User: The target is a lipoprotein from Pseudomonadota, and the binder is a nanobody.

Target sequence: MKTFAFLAIVVGTSLASCTSGQTKGPIYSGEYFYNFENAIFTPDDKEEDWCLSGLSMQKAELPAKDASGPWGTSHVLVRGKLGPRGSFGGLGRCKHVLAVTEIIEITNMRGQGE

Starting nanobody: QVQLQESGGGLVQAGGSLRLSCAASGSLSSFDKLGWYRQAPGKQRELVAVIYNGKTIYADSVKGRFTISRDNAKNTVYLQMDSLRPEDTAVYYCNARDKEFPSIFYWGQGTQVTVSS

Computed backbone of the complex, before any changes:
Amino acid sequence: MKTFAFLAIVVGTSLASCTSGQTKGPIYSGEYFYNFENAIFTPDDKEEDWCLSGLSMQKAELPAKDASGPWGTSHVLVRGKLGPRGSFGGLGRCKHVLAVTEIIEITNMRGQGE
Amino acid sequence: QVQLQESGGGLVQAGGSLRLSCAASGSLSSFDKLGWYRQAPGKQRELVAVIYNGKTIYADSVKGRFTISRDNAKNTVYLQMDSLRPEDTAVYYCNARDKEFPSIFYWGQGTQVTVSS
């Protein structure tokens, strides 16, 4: 169900004060960890991991500069839809899948050994 | 269900060349990271070369000798390996990351490369 086409709001002009019609939706902040086998989001207010879908996360990743490959962390603010709680990803590591629709902010980008 | 299959490994004399191929069962455009890794006996798996974010990156030990490339029409990633050395002996793995599901990674089963002195 990865293509939940959010028919956002065919909300008429009576809602000119637009709401969640475009790519709007809940906002999540957390740490994004990535390496050659993982791409994991850990929300700031929880001690659990979420898997990601919906968008490429390359914008939140440092360019690969050496043979250790592109891995690191960043703090991200994303808009997305959180799927139901379950067991996802390799070894069931993720408790949810967050279907990202927008990357709002990226900060604190760090690579290996930083 | 994407599958990656490596081929082209074998035995070669030092100074020789091999070309590895990694055939994907689907379009390469569905990946945002494509790479070759290797694992030598008694060592940890290491990155050899990657196509990532429009750029190619190589391990220092292979720069100038190895070339990664892709053929989108054939859904195949290549590793051209020239001036081979005994220390290049390893199992070589193809790897790709799903663009739309960044938490999904695909690996091939590996192909053995043995470089004799």
């Amino acid at each position: 169900m990865k293509t939940f086409a959010f028919l956002a709001i065919v909300v008429g002009t009576s809602l000119a004060s637009c709401t969640s019609g475009q790519t709007k939706g809940p906002i999540y902040s957390g740490e994004y960890f990535y390496n050659f086998e993982n791409a994991i989001f850990t929300p700031d207010d929880k001690e659990e991991d979420w898997c990601l879908s919906g968008l490429s996360m390359q914008k939140a990743e440092l360019p690969a500069k050496d043979a250790s490959g592109p891995w690191g962390t960043s703090h991200v603010l994303v808009r997305g839809k959180l799927g139901p709680r379950g067991s996802f990803g390799g070894l069931g590591r993720c408790k949810h899948v967050l279907a990202v629709t927008e990357i709002i902010e990226i900060t604190n980008m760090r690579g290996q050994g930083e | 269900q994407v599958q990656l299959q490596e081929s082209g490994g074998g035995l070669v004399q030092a100074g020789g060349s091999l070309r590895l191929s990694c055939a994907a069962s689907g379009s390469l455009s569905s990946f945002d990271k494509l790479g070759w890794y290797r694992q030598a006996p008694g060592k940890q798996r290491e990155l050899v070369a990657v196509i990532y974010n429009g750029k190619t990156i190589y391990a220092d030990s292979v720069k100038g000798r190895f070339t990664i490339s892709r053929d989108n029409a054939k859904n195949t990633v290549y590793l051209q390996m020239d001036s081979l050395r005994p220390e290049d002996t390893a199992v070589y793995y193809c790897n790709a990351r799903d663009k739309e599901f960044p938490s999904i990674f695909y690996w091939g089963q590996g192909t053995q490369v043995t470089v004799s002195s």

Where does the nanobody sit?

Expert: Mainly on the target's strands and loops from Phe36 to Ala39 and from Cys51 to Pro70. Every structure and outcome here is computed, not measured. Numbering runs sequentially along each chain, without an antibody scheme.

User: Does changing the binder's isoleucine 57 to tryptophan hurt or help binding?

Expert: It is predicted to help. In CDR2, isoleucine rests against target Ala64 and Asp66. Tryptophan lies against Asp66 and Gly69 and hydrogen-bonds to the backbone of Lys65 and Asp66, so its broad ring and NH group probably suit this loop. Binder Lys33 and Tyr37 also gain hydrogen bonds, though Leu47 and Trp107 lose some packing. This becomes the working design.

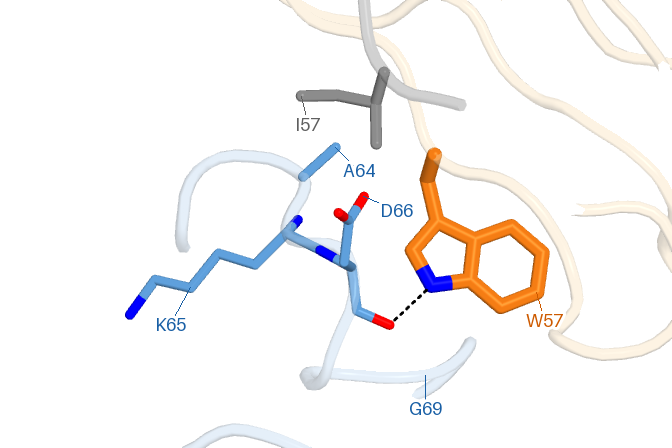
Isoleucine 57 to tryptophan near target Ala64, Asp66 and Gly69, with the old side chain gray, the new orange and target residues blue. These views use one predicted model apiece and draw its polar contacts as dashes; only those that persist from model to model count as bonds in the text.

User: Would you expect phenylalanine 101 to tryptophan to loosen the hold?

Expert: No, the predicted hold is about the same. Either ring at this CDR3 position meets target Ser53, so the extra bulk seems to add nothing. Phenylalanine stays.

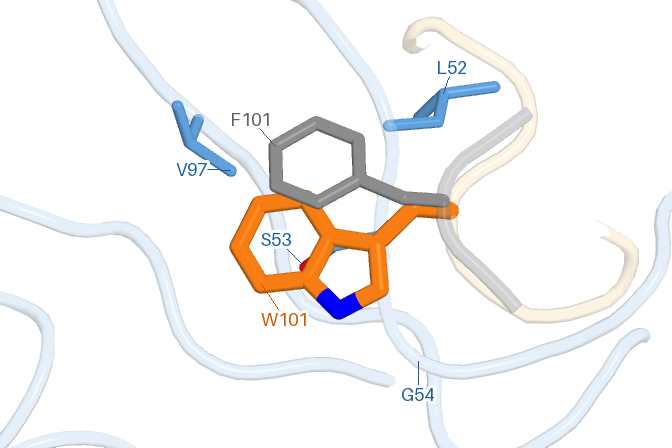
Phenylalanine 101 to tryptophan beside target Leu52 and Ser53.

User: Suppose we change serine 103 to phenylalanine. Is binding predicted to drop?

Expert: No, it stays about level. This CDR3 serine touches target Cys51 and hydrogen-bonds to the backbone of Ala39 and Leu52. Phenylalanine instead packs against Cys51, Leu52, Gly89 and Val97, which may offset the lost bonds. Serine is kept.

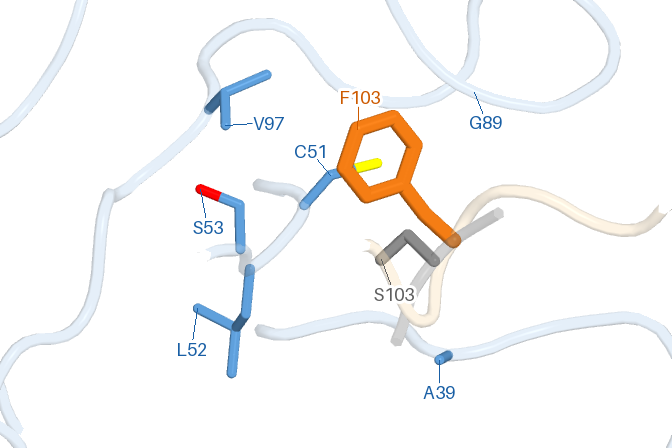
Serine 103 to phenylalanine among target Ala39, Cys51, Leu52 and Val97.

User: Would proline 102 to leucine with phenylalanine 105 to leucine make any difference?

Expert: Yes, predicted binding is far weaker. In CDR3, Pro102 sits against target Leu52, Ser53 and Met57, and Phe105 against target Phe36, Glu37 and Asn38. The variant cannot be placed reliably, and this round cannot separate the edits.

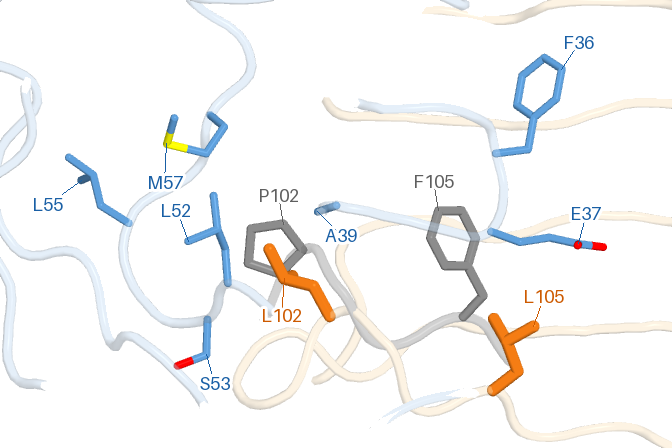
Proline 102 and phenylalanine 105, each to leucine, near target Phe36, Leu52 and Met57.

User: Does phenylalanine 101 to methionine with proline 102 to lysine hurt or help?

Expert: It hurts predicted binding badly. Both original residues lean on target Ser53, and no dependable new arrangement emerges. Lysine's charge may fit poorly beside the target's nonpolar Leu52 and Met57, but either edit could contribute.

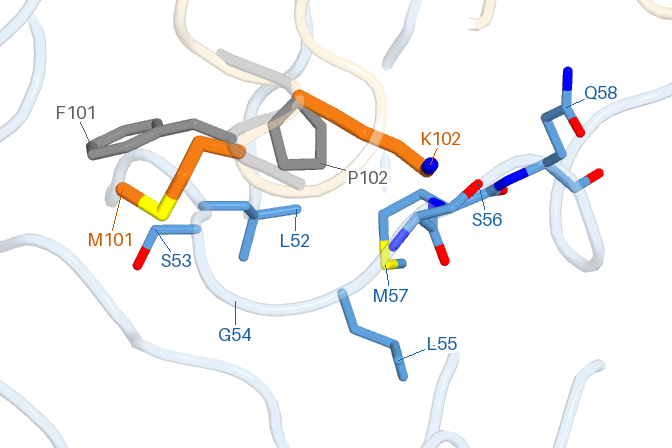
Phenylalanine 101 to methionine and proline 102 to lysine, overlaid on the earlier pose near target Leu52, Ser53 and Met57.

User: Would aspartate 32 to alanine loosen the hold?

Expert: Yes, the modelled hold loosens greatly. This CDR1 aspartate hydrogen-bonds to target Ser56 and meets Gln58 through packing and a backbone hydrogen bond. Alanine's contacts are uncertain, but its methyl group cannot hydrogen-bond, which may explain the loss.

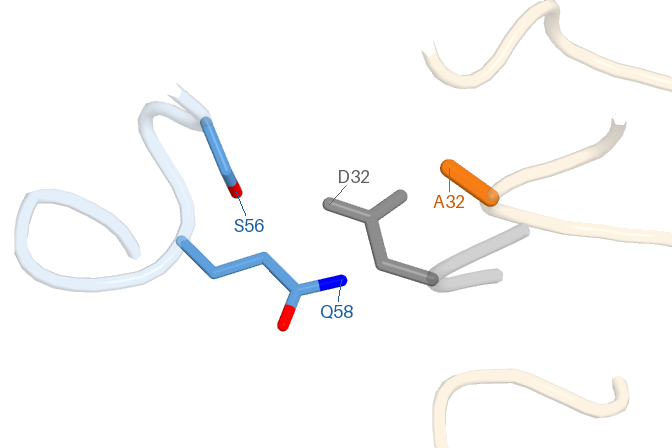
Aspartate 32 to alanine beside target Ser56 and Gln58.

User: Take proline 102 to alanine alone. Is binding predicted to drop?

Expert: Yes, steeply, and no convincing complex forms. Alanine offers less surface to target Leu52, Ser53 and Met57 and frees a backbone that proline restrains. Either effect could matter.

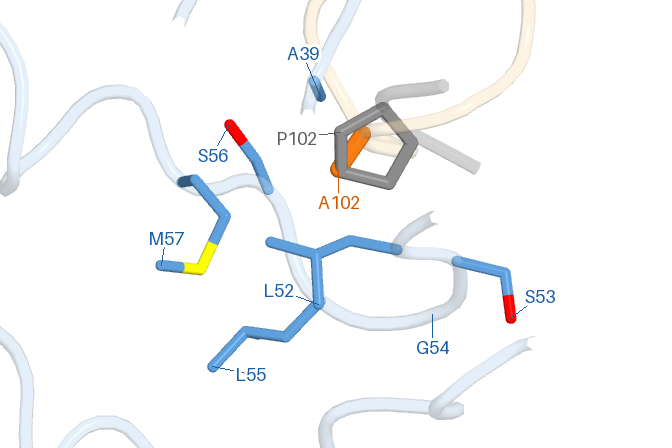
Proline 102 to alanine near target Leu52, Ser53 and Met57.

User: Would asparagine 95 to valine leave binding any different?

Expert: No, the prediction is essentially unchanged. At the base of CDR3, a hydrogen bond to the backbone of target Phe36 gives way to nonpolar contact with that residue. Other contacts rearrange in what looks like an even trade, and asparagine stays.

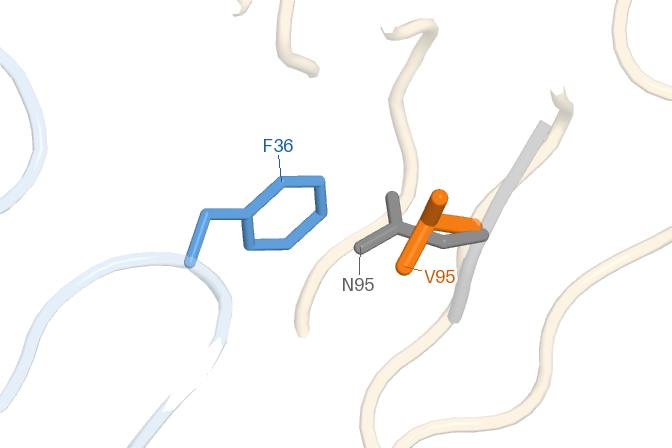
Asparagine 95 to valine beside target Phe36.

User: Does aspartate 32 to asparagine with phenylalanine 105 to leucine help or hurt?

Expert: It is predicted to hurt severely. The edits alter the binder's partners for target Ser56 and Gln58 and for Phe36 through Asn38, leaving no trustworthy pose. Whether asparagine alone is tolerated remains unknown.

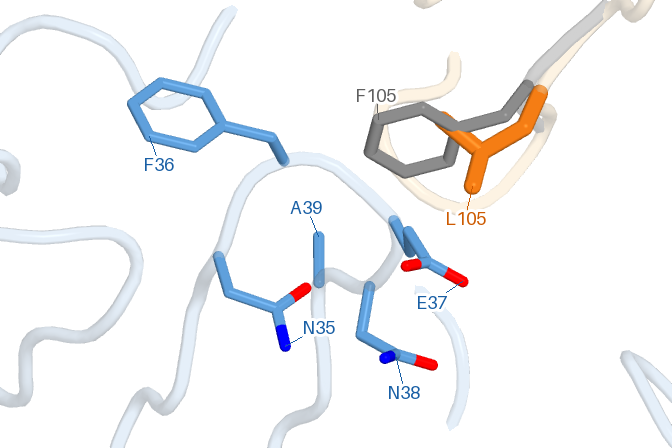
Phenylalanine 105 to leucine, overlaid on the earlier pose near target Phe36, Glu37 and Asn38.

User: Would you expect phenylalanine 105 to leucine alone to loosen the hold?

Expert: Yes, it is predicted to loosen, though less than with either pair containing it. Leucine keeps target Glu37 but loses Phe36 and Asn38, and binder Tyr37 and Tyr52 lose hydrogen bonds. The flat ring probably covers this stretch better.

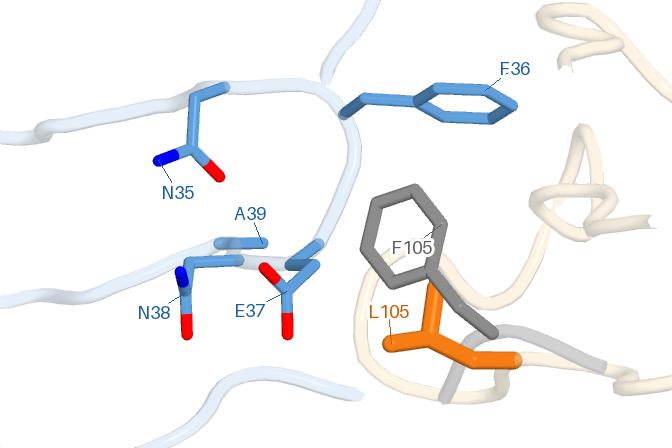
Phenylalanine 105 to leucine beside target Phe36, Glu37 and Asn38.

User: Assume proline 102 to histidine and serine 103 to leucine. Does predicted binding fall?

Expert: Yes, sharply. The pair removes both the proline ring beside target Met57 and the hydroxyl near target Ala39 and Leu52. The new contacts are unresolved, as is each edit's share.

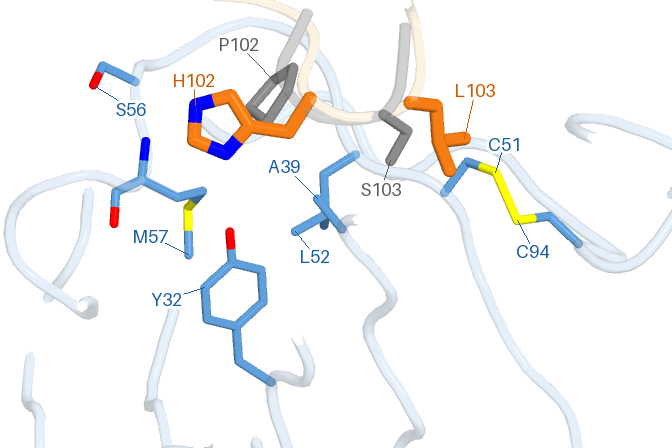
Proline 102 to histidine and serine 103 to leucine, overlaid on the earlier pose near target Ala39, Leu52 and Met57.

User: Would arginine 97 to valine with glutamate 100 to glutamine change binding?

Expert: Yes, it is computed to be much weaker, with no settled pose. In CDR3, Arg97 forms a salt bridge with target Glu61 and a hydrogen bond with Tyr32, while binder Glu100 pairs backbones with target Gly54. Glutamine could keep that pairing, so losing arginine is the likelier, though unproven, cause.

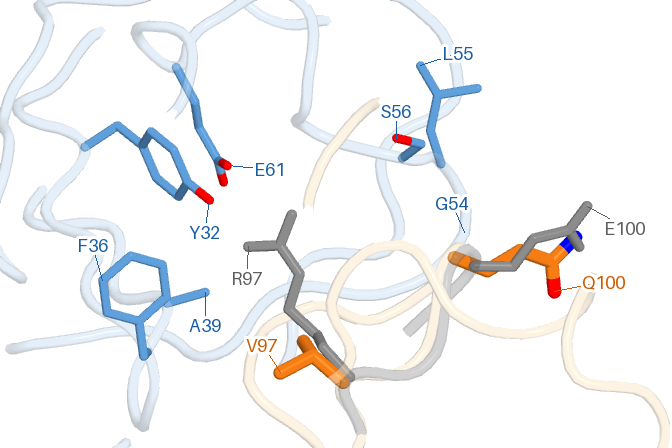
Arginine 97 to valine and glutamate 100 to glutamine, overlaid on the earlier pose near target Tyr32, Gly54 and Glu61.

User: Does arginine 97 to tyrosine hurt or help?

Expert: It hurts greatly in the prediction. Its placement is uncertain, but tyrosine lacks a positive charge to pair with target Glu61, which suggests the salt bridge matters.

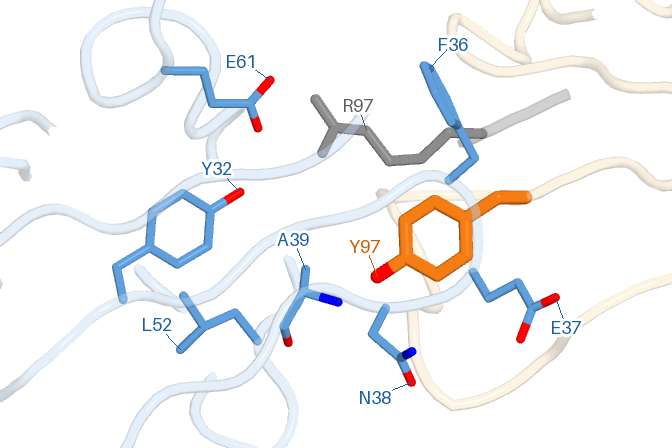
Arginine 97 to tyrosine near target Tyr32, Phe36 and Glu61.

User: Would proline 102 to phenylalanine loosen the hold?

Expert: Yes, the expected hold is far looser, with no reliable fit against target Leu52, Ser53 and Met57. Since both smaller and larger side chains fare poorly, proline's shape probably matters more than nonpolar bulk.

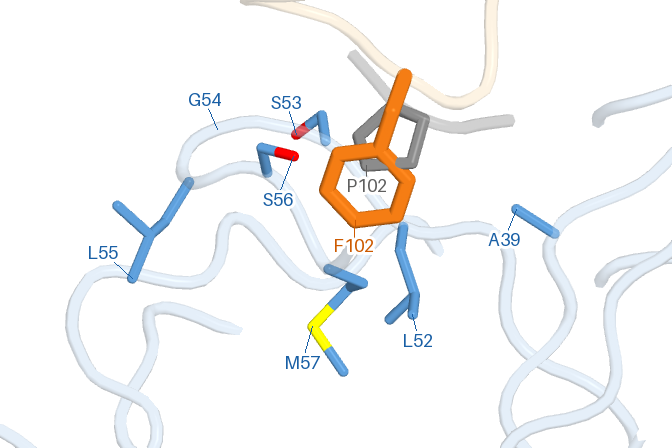
Proline 102 to phenylalanine near target Leu52, Ser53 and Met57.

User: Suppose we change lysine 55 to glycine. Is binding predicted to drop?

Expert: No, it is predicted to rise. Either residue at this CDR2 position only grazes target Ala64, so direct contact does not explain it. Glycine may let the loop resettle: binder Tyr52 trades target Gln58 and Glu61 for a hydrogen bond to Gly69's backbone, while binder Leu47 and Asn53 reach target Pro70 and Gln58, respectively. The edit joins Trp57 in the working design.

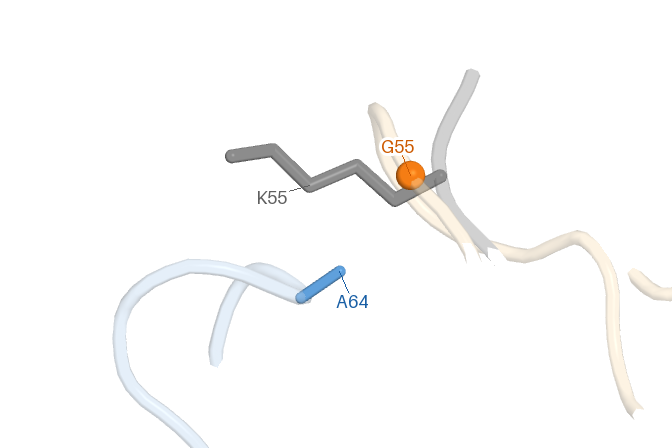
Lysine 55 to glycine beside target Ala64.

User: Would glycine 35 to leucine with arginine 97 to histidine make a difference?

Expert: Yes, modelled binding is far weaker, and the pose is unclear. Histidine, shorter and mostly neutral, probably cannot replace arginine's links to target Glu61 and Tyr32. Leucine in CDR1 might also crowd target Phe36, which glycine just brushes.

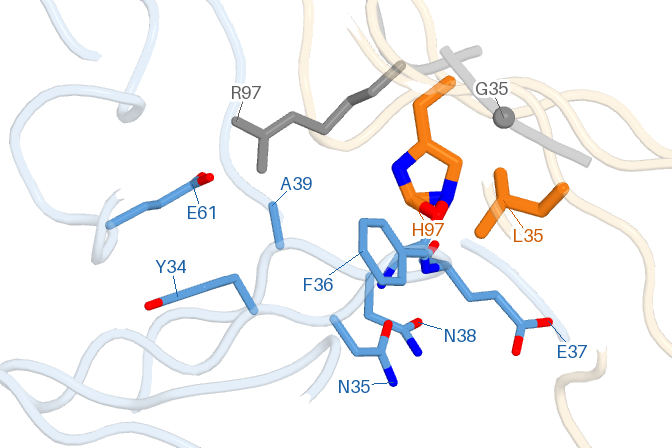
Glycine 35 to leucine and arginine 97 to histidine near target Phe36 and Glu61.

User: Does serine 103 to aspartate help or hurt?

Expert: It is predicted to hurt. Aspartate still touches target Cys51 and pairs backbones with Leu52, but loses serine's side-chain bonds to Ala39 and Leu52. Binder Arg97 also lets go of target Tyr32. Phenylalanine gives up serine's bonds without penalty, so the likelier problem is a negative charge near backbone carbonyls.

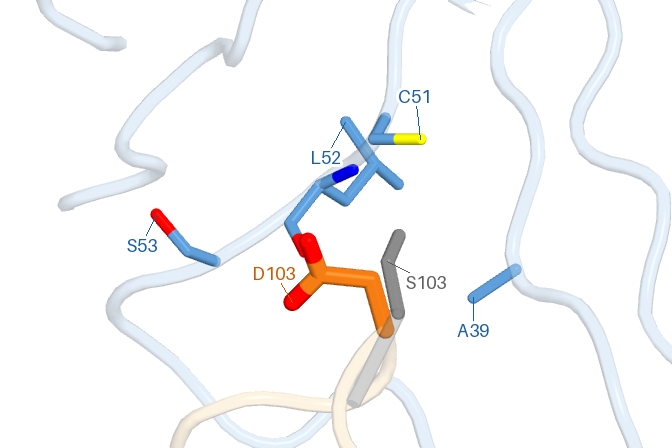
Serine 103 to aspartate near target Ala39, Cys51 and Leu52.

User: Would you expect threonine 56 to isoleucine with isoleucine 104 to leucine to loosen the hold?

Expert: No, the predicted hold tightens. In CDR3, Leu104 meets target Phe4, where isoleucine has no lasting contact, while CDR2 position 56 only skims target Ala64 either way. Binder Phe101 gains target Phe4 and Leu52, and binder Pro102 gains target Ser56, which loses its backbone bond to binder Lys99. A larger nonpolar cluster may be responsible, but neither edit is tested alone. Both are kept.

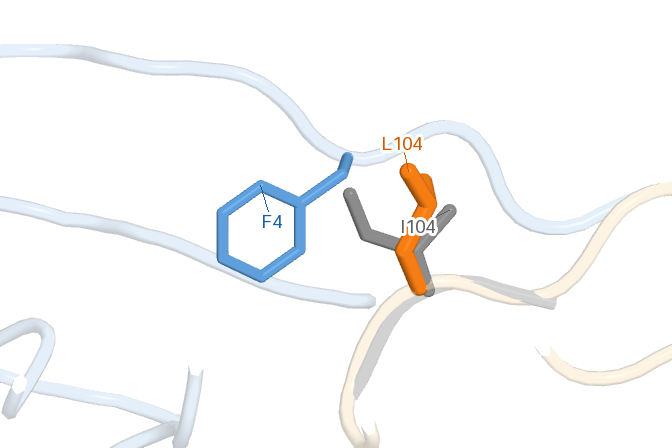
Isoleucine 104 to leucine beside target Phe4.

User: Which design comes out best overall?

Expert: The one combining lysine 55 to glycine, threonine 56 to isoleucine, isoleucine 57 to tryptophan and isoleucine 104 to leucine. It is predicted to bind far better than the start, with a confidently modelled interface.

Final nanobody: QVQLQESGGGLVQAGGSLRLSCAASGSLSSFDKLGWYRQAPGKQRELVAVIYNGGIWYADSVKGRFTISRDNAKNTVYLQMDSLRPEDTAVYYCNARDKEFPSLFYWGQGTQVTVSS

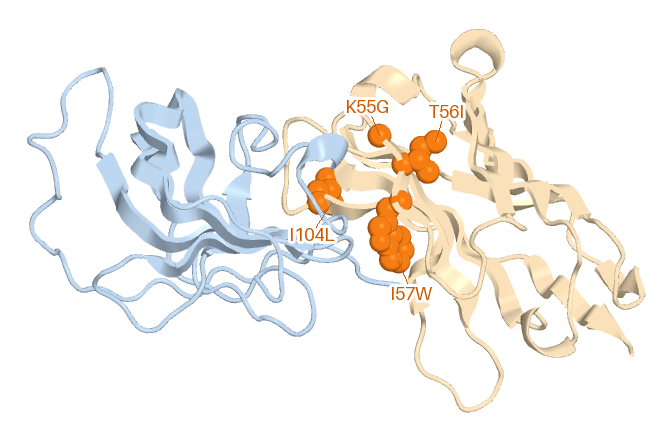
The final complex, with the target pale blue, the binder pale orange and side chains that differ from the start as orange spheres.

User: What does this target want from a binder?

Expert: The predictions favor a CDR3 with positively charged Arg97 facing target Glu61, rigid Pro102 against target Leu52 and Met57, and aromatic Phe105 across target Phe36 through Asn38. They also prefer aspartate to alanine at binder position 32, although Asp32 is not among the final contacts. There is some latitude: position 95 accepts valine, 101 tryptophan and 103 phenylalanine.

Gains come around that core, from tryptophan at 57 against the target loop around Gly69, flexible glycine at 55, and the nonpolar pair Ile56 and Leu104. The predictions argue against replacing Pro102 or Arg97, trimming Phe105 to leucine, or putting a negative charge at 103.